# A minibinder against the SCP2 domain of hydroxysteroid dehydrogenase-like protein 2

The binder covered a methionine-rich helical patch, bordered by lysines and a strand, on the SCP2 domain of Xenopus laevis hydroxysteroid dehydrogenase-like protein 2. All structures and outcomes here were computed by a predictive model rather than measured.

Target sequence: ASPLQETFKAIERSVNEEAVKSTQGIYQFVLSGEESGNWFLDLKNDKGGVGKGEPSTKADVVMSMDSGDFIKMFAGKMKPTMAFMSGKLKIKGDMGLALKLEKILGQMN

Starting binder, 91 residues: MKEEEVLEKLKDPKEAEKLAKKMREKYGEENNYSDEEYIKIVENFLKRYGKTKKEYEEGPKGKFEDLEEAKEDIKNGEKVIKLLLKMLEEN

Predicted structure:
């Protein structure tokens, strides 16, 4: 599997009811570069989930970045706040949810 | 003007060193930025934020291709600026 697919597999392993209860948000990732595409992370409905494409209901935050940078961010090599300040991450919607990803990152690593 | 407050504080080398140290502690294990590089990132961010905010407030609203995106960028930037000010105020 590609590095991006492995990243989403790791994110999916971190999805559970506790993460849903504590987050209450749906993330859309719009990735560009080497491996472009849309993915979602649902931490709002039911037991949550990860998938390719768009979520069934509107996302609460849309995070756009290069796929390589995304992989680095979820590997713990780049914090969302630093990516935002560096101009590598564009955020539409609830930035508080984007910052909560730092907690999810801690659970993955 | 909170972005200007951060920039003014960073003129003092002691405040710049404090901010860079706190950023390294919070964000830095994986990227190996020097103190100077952290401060440059902050300064470039504040310049971009300031330009966007000025254009939004003083320019014709129709010039933005996505007016809502500009509003979101300003709102999100304000949250980051508050985090930076908090780091500078701690000690």
């Amino acid at each position: 599997a590609s590095p991006l697919q492995e990243t989403f597999k790791a994110i999916e392993r971190s999805v559970n009811e506790e993460a849903v209860k504590s987050t209450q948000g749906i993330y859309q990732f719009v990735l560009s570069g080497e491996e472009s595409g849309n993915w979602f992370l649902d931490l709002k409905n039911d037991k949550g989930g990860v998938g390719k494409g768009e979520p069934s209901t509107k996302a609460d935050v849309v995070m756009s970045m290069d796929s390589g940078d995304f992989i680095k961010m979820f590997a713990g090599k780049m914090k969302p706040t630093m990516a935002f300040m560096s101009g590598k991450l564009k955020i539409k919607g609830d930035m508080g949810l984007a910052l909560k990803l730092e907690k999810i990152l801690g659970q993955m690593n | 003007m909170k972005e200007e407050e951060v920039l003014e504080k960073l003129k003092d080398p002691k405040e710049a060193e404090k901010l860079a140290k706190k950023m390294r502690e919070k964000y830095g294990e994986e990227n190996n930025y020097s103190d100077e590089e952290y401060i440059k990132i902050v300064e470039n961010f504040l310049k971009r934020y300031g330009k966007t905010k000025k254009e939004y407030e003083e320019g014709p609203k129709g010039k933005f291709e996505d007016l809502e995106e500009a509003k979101e960028d300003i709102k999100n930037g304000e949250k980051v600026i508050k985090l930076l000010l908090k780091m500078l105020e701690e000690n």

Binder helices 2 and 3 lay over target Met82 and Met85, while helix 4 crossed target Phe84 and Met95 and reached the strand at Ile91. The loop after binder helix 2 met target Gly76 and Lys77. All edits were to the binder.

## The rim and the central patch

Trial 1 put aspartate in place of Glu3, valine in place of Ala16 and serine in place of Asp66, all positions without steady target contact. The design ranked far worse than the start. The new residues made no steady contact either, and small shifts elsewhere did not explain the drop.

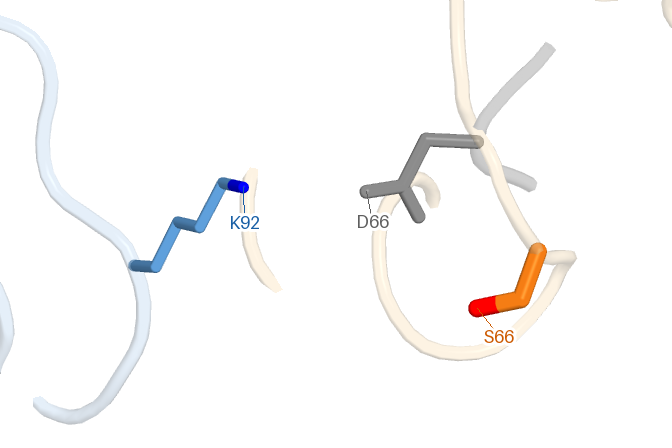
Serine (orange) in place of Asp66 (gray), with target Lys92 (blue). Only one of the repeated predictions is pictured each time, with dashes for its possible hydrogen bonds; some don't hold up in repeat predictions, and the text doesn't count them.

Trial 2 placed aspartate in place of Glu30, which lay against target Gly76 and Lys77, and phenylalanine in place of Asp73, which grazed target Ile91. It ranked slightly better and became the running best. Asp30 kept target Lys77, Phe73 met target Phe84, and binder Glu29 gained a salt bridge to target Lys79. Trading a charge for a ring beside the hydrophobic patch may have helped, though neither edit was isolated.

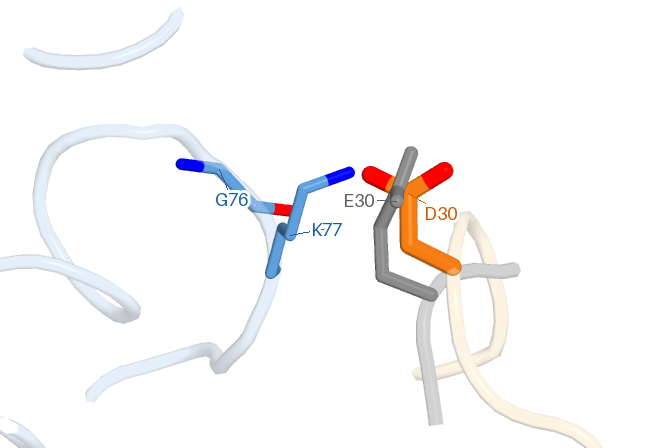
Aspartate in place of Glu30, with target Gly76 and Lys77.

Trial 3 had valine in place of Tyr27, asparagine in place of Glu29 and glutamate in place of Phe45. On the target, the tyrosine had covered Lys79, Thr81 and Met82, the glutamate had paired with Lys79, and the phenylalanine had touched Phe84 and Met85. This was a far poorer predicted binder. It docked differently, without that salt bridge and with Glu45 near the like-charged target Glu102. The hydrophobic center probably tolerated a charge badly.

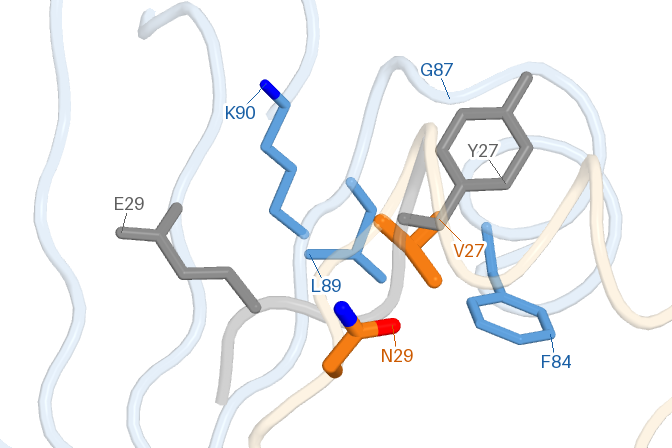
Valine in place of Tyr27 and asparagine in place of Glu29, with target Phe84, Gly87, Leu89 and Lys90.

Trial 4 combined tyrosine in place of Phe45, tyrosine in place of Glu72 and valine in place of Asn76. Glu72 and Asn76 had hydrogen-bonded to the target backbone at Gly93 and Ile91, respectively. The variant underperformed by a wide margin in silico. In a shifted pose, Tyr45 still covered target Phe84 and Met85, but both backbone bonds were gone, suggesting that they had helped position helix 4.

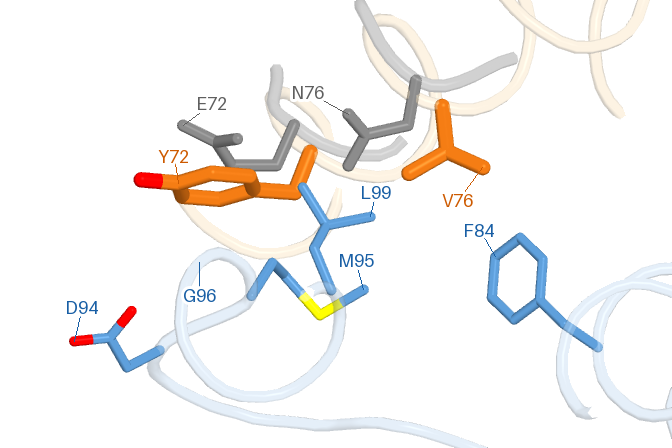
Valine in place of Asn76 and tyrosine in place of Glu72, with target Phe84, Met95, Gly96 and Leu99.

Trial 5 introduced methionine in place of Tyr33, which rested on target Met82, and isoleucine in place of Gly77, which brushed target Phe84. It ranked far worse. Ile77 reached target Phe84, but Met33 only skimmed target Met82, and binder Met23 moved off it. Uncovering that methionine may have outweighed the added contact.

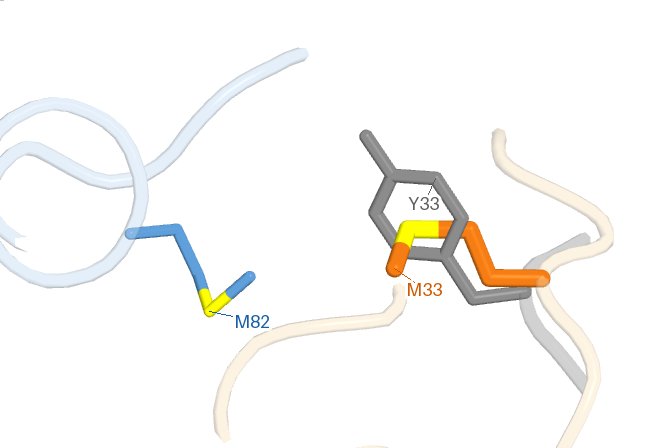
Methionine in place of Tyr33, with target Met82.

## Around target Phe84 and Ile91

Trial 6 carried glutamine in place of Tyr27 and asparagine in place of Glu29, both partners of target Lys79, plus tyrosine in place of Asn76, which touched target Phe84, Ile91 and Met95. A poorer predicted binder resulted. Gln27 bonded to the backbone of target Lys79, while Asn29 lost the salt bridge. Tyr76 reached target Leu99 but made no backbone bond, so the extra packing perhaps failed to repay the polar losses.

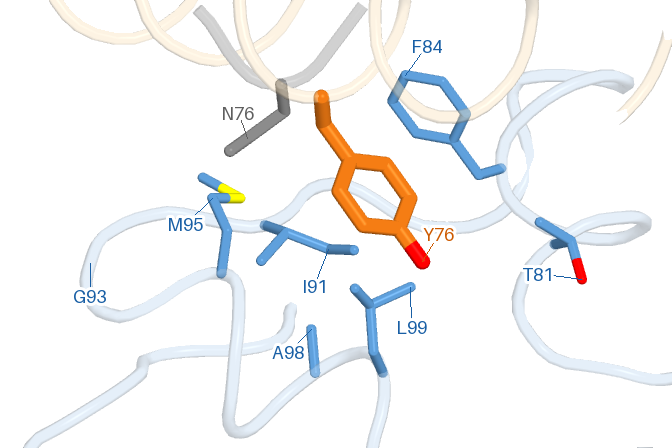
Tyrosine in place of Asn76, with target Phe84, Ile91, Met95 and Leu99.

Trial 7 put lysine in place of Pro60, glutamate in place of Lys63 and alanine in place of Gly77. The first two had no steady contact, and the glycine grazed target Phe84. The design ranked about the same and was not kept. Ala77 likewise only grazed that ring. Binder Arg48 lost its bond to the backbone of target Met85 without evident net cost.

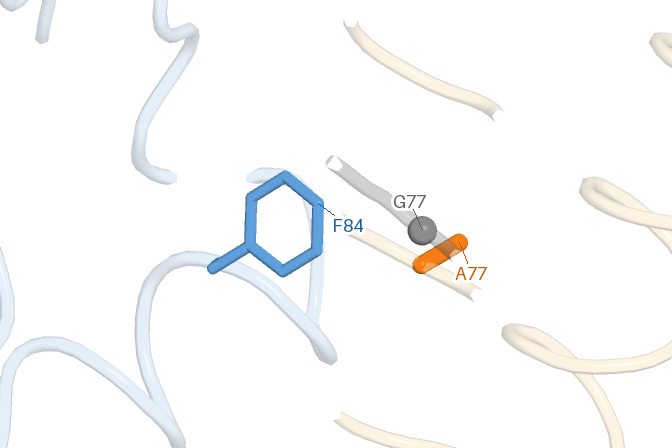
Alanine in place of Gly77, with target Phe84.

Trial 8 paired isoleucine in place of Phe45, the ring on target Phe84 and Met85, with methionine in place of Asn76, the partner of target Ile91. It ranked far worse. The binder could not be placed reliably, possibly because two anchors had been removed together.

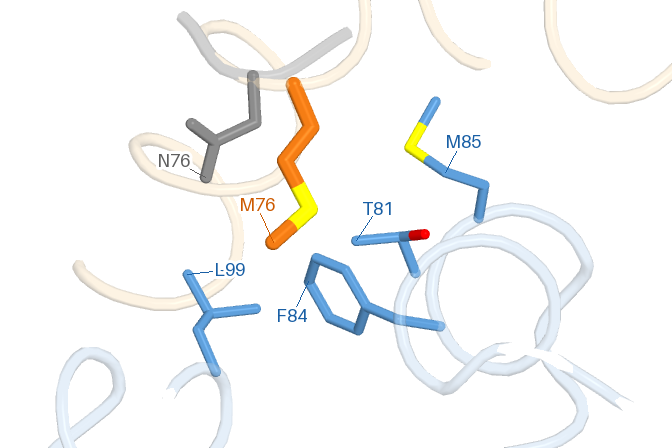
Methionine in place of Asn76, with target Thr81, Phe84, Met85 and Leu99.

Trial 9 used glutamate in place of Leu67, glutamine in place of Glu69 and phenylalanine in place of Asn76. Leu67 had no steady contact, Glu69 formed a salt bridge with target Lys90, and Asn76 bonded to target Ile91. In silico, it underperformed the running best. Phe76 spread over target Phe84, Ile91, Met95 and Leu99, but the salt bridge and the bonds to target Ile91 and Gly93 disappeared, which plausibly cost more than the ring added.

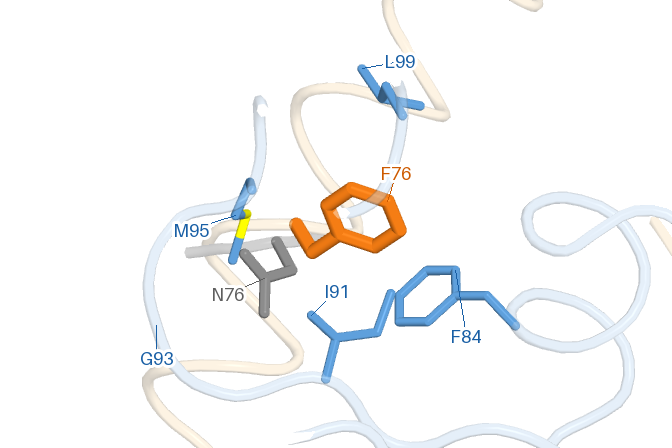
Phenylalanine in place of Asn76, with target Phe84, Ile91, Met95 and Leu99.

Trial 10 put leucine in place of each of Tyr38, Phe45 and Arg48, which together engaged target Met82, Phe84 and Met85. The result was a far poorer predicted binder, with no dependable docking arrangement. Leucine offers neither a broad aromatic face nor a side-chain hydrogen bond, so hydrophobicity alone was apparently insufficient on helix 3.

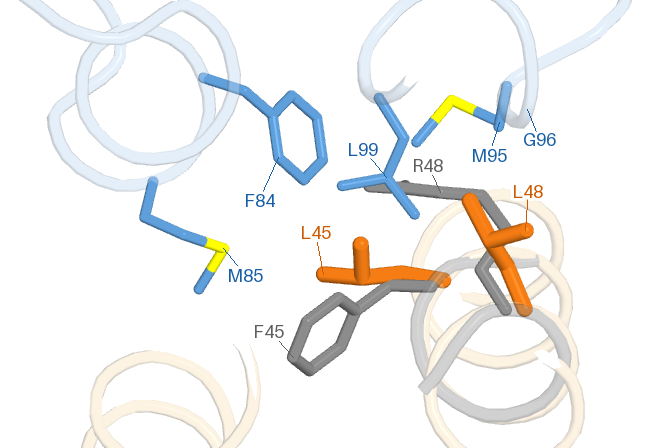
Leucine in place of Arg48 and Phe45, with target Phe84, Met85, Met95 and Leu99.

Trial 11 brought glutamate in place of Lys61, which lacked steady contact, with glutamine in place of Phe73 and tyrosine in place of Asn76, both neighbors of target Phe84. It ranked worse. Gln73 made only glancing contacts, and Tyr76 again exchanged a backbone bond for packing. Either loss could have contributed.

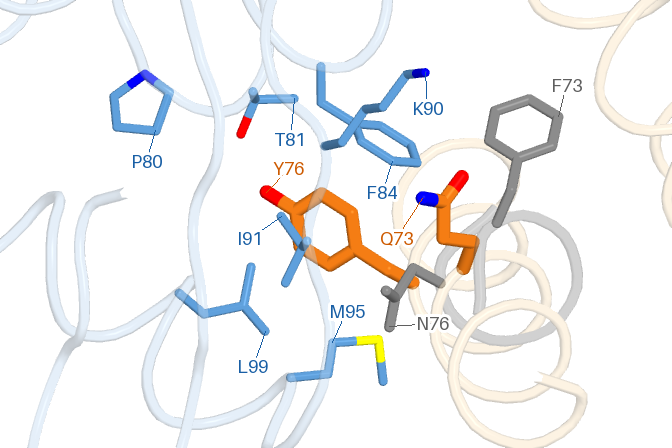
Tyrosine in place of Asn76 and glutamine in place of Phe73, with target Phe84, Lys90, Ile91 and Met95.

## The outer surface and interface edges

Trial 12 had glutamate in place of Gly50, lysine in place of Pro60 and lysine in place of Glu65, none in steady contact with the target. It outperformed the running best in silico, and all three edits were carried forward. The new residues also lacked steady contacts, though binder Asn76 now nestled against target Ile91. The contacts hardly explained the gain; replacing a glycine may have steadied helix 3.

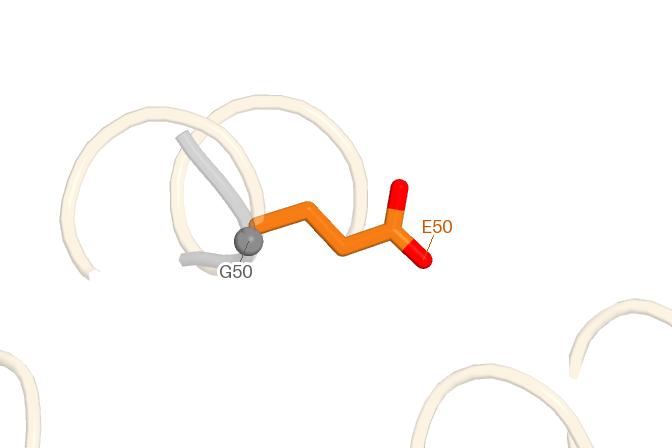
Glutamate in place of Gly50, with no target residue near enough to draw.

Trial 13 put valine in place of Asn32, lysine in place of Glu78 and isoleucine in place of binder Lys79. Only the last had a steady partner, target Met95. Ranking slightly better, this became the running best. Ile79 kept that partner, Val32 brushed target Lys77, and binder Lys75 gained a bond to the backbone of target Gly93. A nonpolar side chain may suit the methionine better, although its share of the gain was unknown.

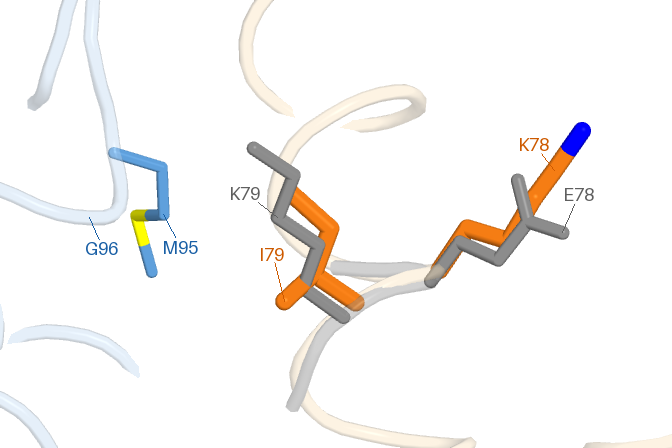
Isoleucine in place of Lys79 and lysine in place of Glu78, with target Met95 and Gly96.

Trial 14 combined aspartate in place of Glu29, the salt-bridge partner of target Lys79, with threonine in place of Ser34 and aspartate in place of Asn91, both without steady contacts. The ranking was essentially unchanged, and the edits were dropped. The shorter Asp29 lost the bridge, suggesting that this edge pairing mattered little.

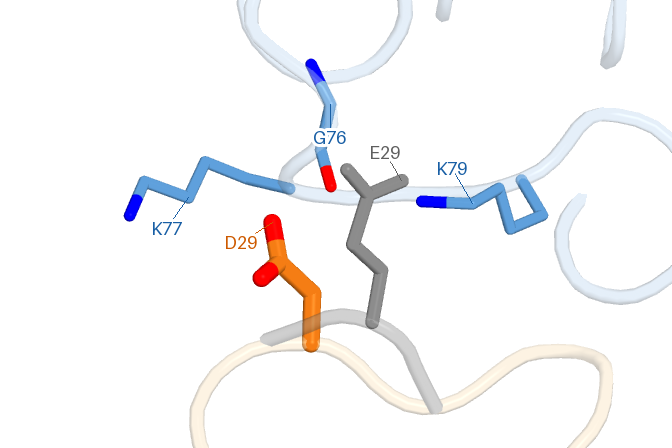
Aspartate in place of Glu29, with target Gly76, Lys77 and Lys79.

## The helix faces and the neighboring loop

Trial 15 put tryptophan in place of both Phe73, which touched target Phe84, and Val80, which sat among target Thr81, Phe84 and Met85. It ranked far worse. No trustworthy pose emerged, probably because the bulky rings crowded a closely fitted surface.

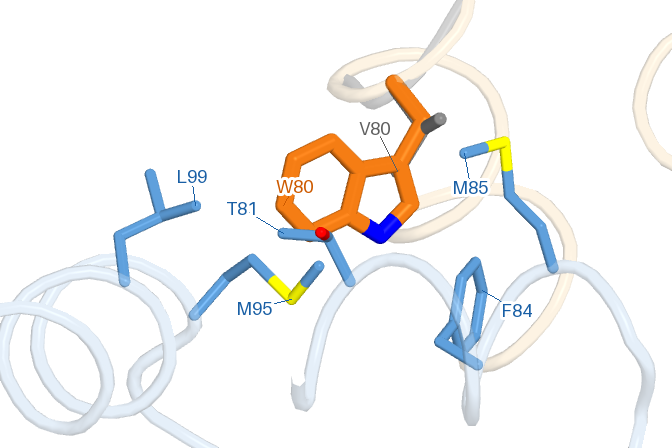
Tryptophan in place of Val80, with target Thr81, Phe84, Met85, Met95 and Leu99.

Trial 16 had isoleucine in place of Asp30, by now only skimming target Gly76 and Lys77, and glutamine in place of Arg48, bonded to the backbone of target Met85. This made a poorer predicted binder. Ile30 settled against both loop residues, while Gln48 had no steady contact. Losing arginine's reach or charge may have hurt, but its bond had seemed dispensable in trial 7, leaving the cause uncertain.

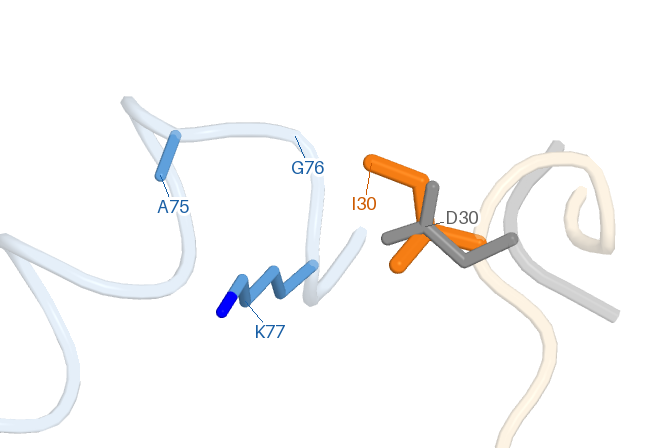
Isoleucine in place of Asp30, with target Ala75, Gly76 and Lys77.

Trial 17 introduced threonine in place of Ile41, leucine in place of Arg48 and tryptophan in place of Asn76. The isoleucine had lain against target Met82 and Met85, and the other two had bonded to the target backbone. The design underperformed heavily in silico. Thr41 still touched both methionines, Leu48 lost contact, and Trp76 kept the bond to target Ile91, while binder Glu72 lost its bond to target Gly93. Added polarity at 41 or bulk at 76 may have contributed.

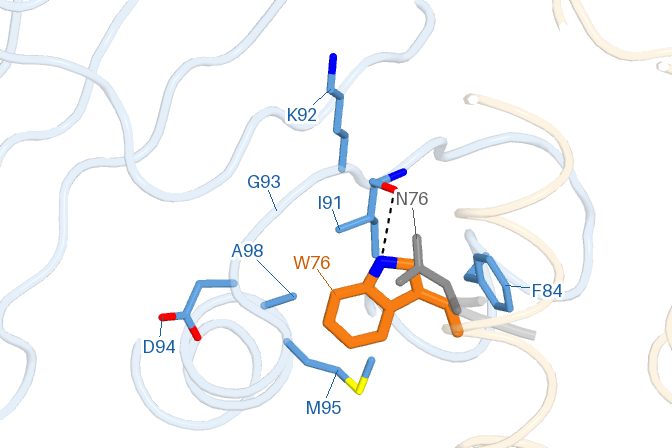
Tryptophan in place of Asn76, with target Phe84, Ile91, Asp94, Met95 and Ala98.

Trial 18 used arginine in place of Tyr33, tryptophan in place of Val42 and isoleucine in place of Asn76. These had respectively covered target Met82, grazed target Met85 and bonded to target Ile91. It ranked far worse. With no reliable placement, the effects of new charge, extra bulk and the missing amide could not be separated.

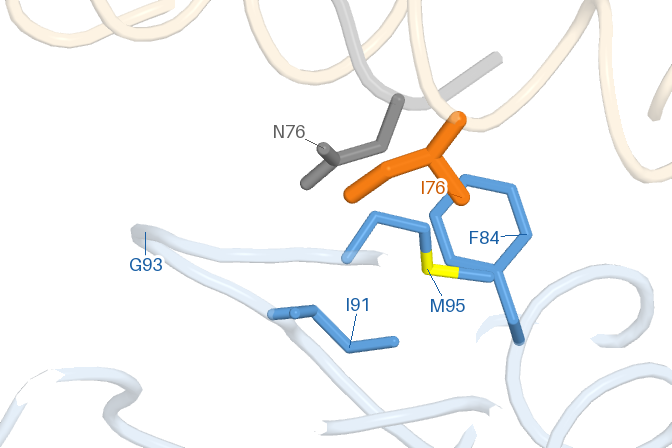
Isoleucine in place of Asn76, with target Phe84, Ile91, Gly93 and Met95.

## The whole interface

The overall best came from trial 13 and carried the edits of trials 2, 12 and 13. It ranked far better than the start, with a confidently predicted interface.

Final binder: MKEEEVLEKLKDPKEAEKLAKKMREKYGEDNVYSDEEYIKIVENFLKRYEKTKKEYEEGKKGKFKDLEEAKEFIKNGKIVIKLLLKMLEEN

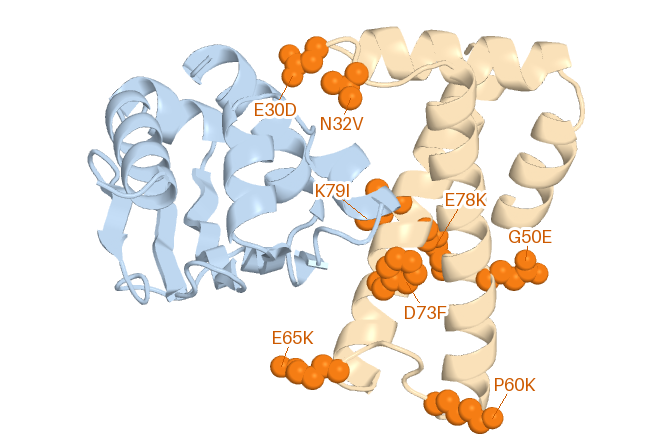
The final complex, with the target pale blue, the binder pale orange and side chains that differ from the start as orange spheres.

The predictions favored aromatic and nonpolar cover over target Met82, Phe84 and Met85, supplied by binder Met23, Tyr27, Tyr33, Tyr38, Ile41, Phe45, Phe73 and a compact Val80, with Ile79 on target Met95. Beside this patch they favored polar side chains that reached the target backbone: binder Asn76 to Ile91, Glu72 and Lys75 to Gly93 and, less clearly, Arg48 to Met85. Binder Glu68 and Glu69 paired with target Lys92 and Lys90, although some edge salt bridges appeared expendable.

Every variant replacing binder Phe45 or Asn76 ranked worse, always alongside other edits, so the predictions supported keeping a phenylalanine and a small amide there. They argued against charge in the hydrophobic center, tryptophans on the contact face of helix 4, and trading backbone hydrogen bonds for more packing. Positions outside the interface also moved the ranking in both directions and could not be assumed neutral.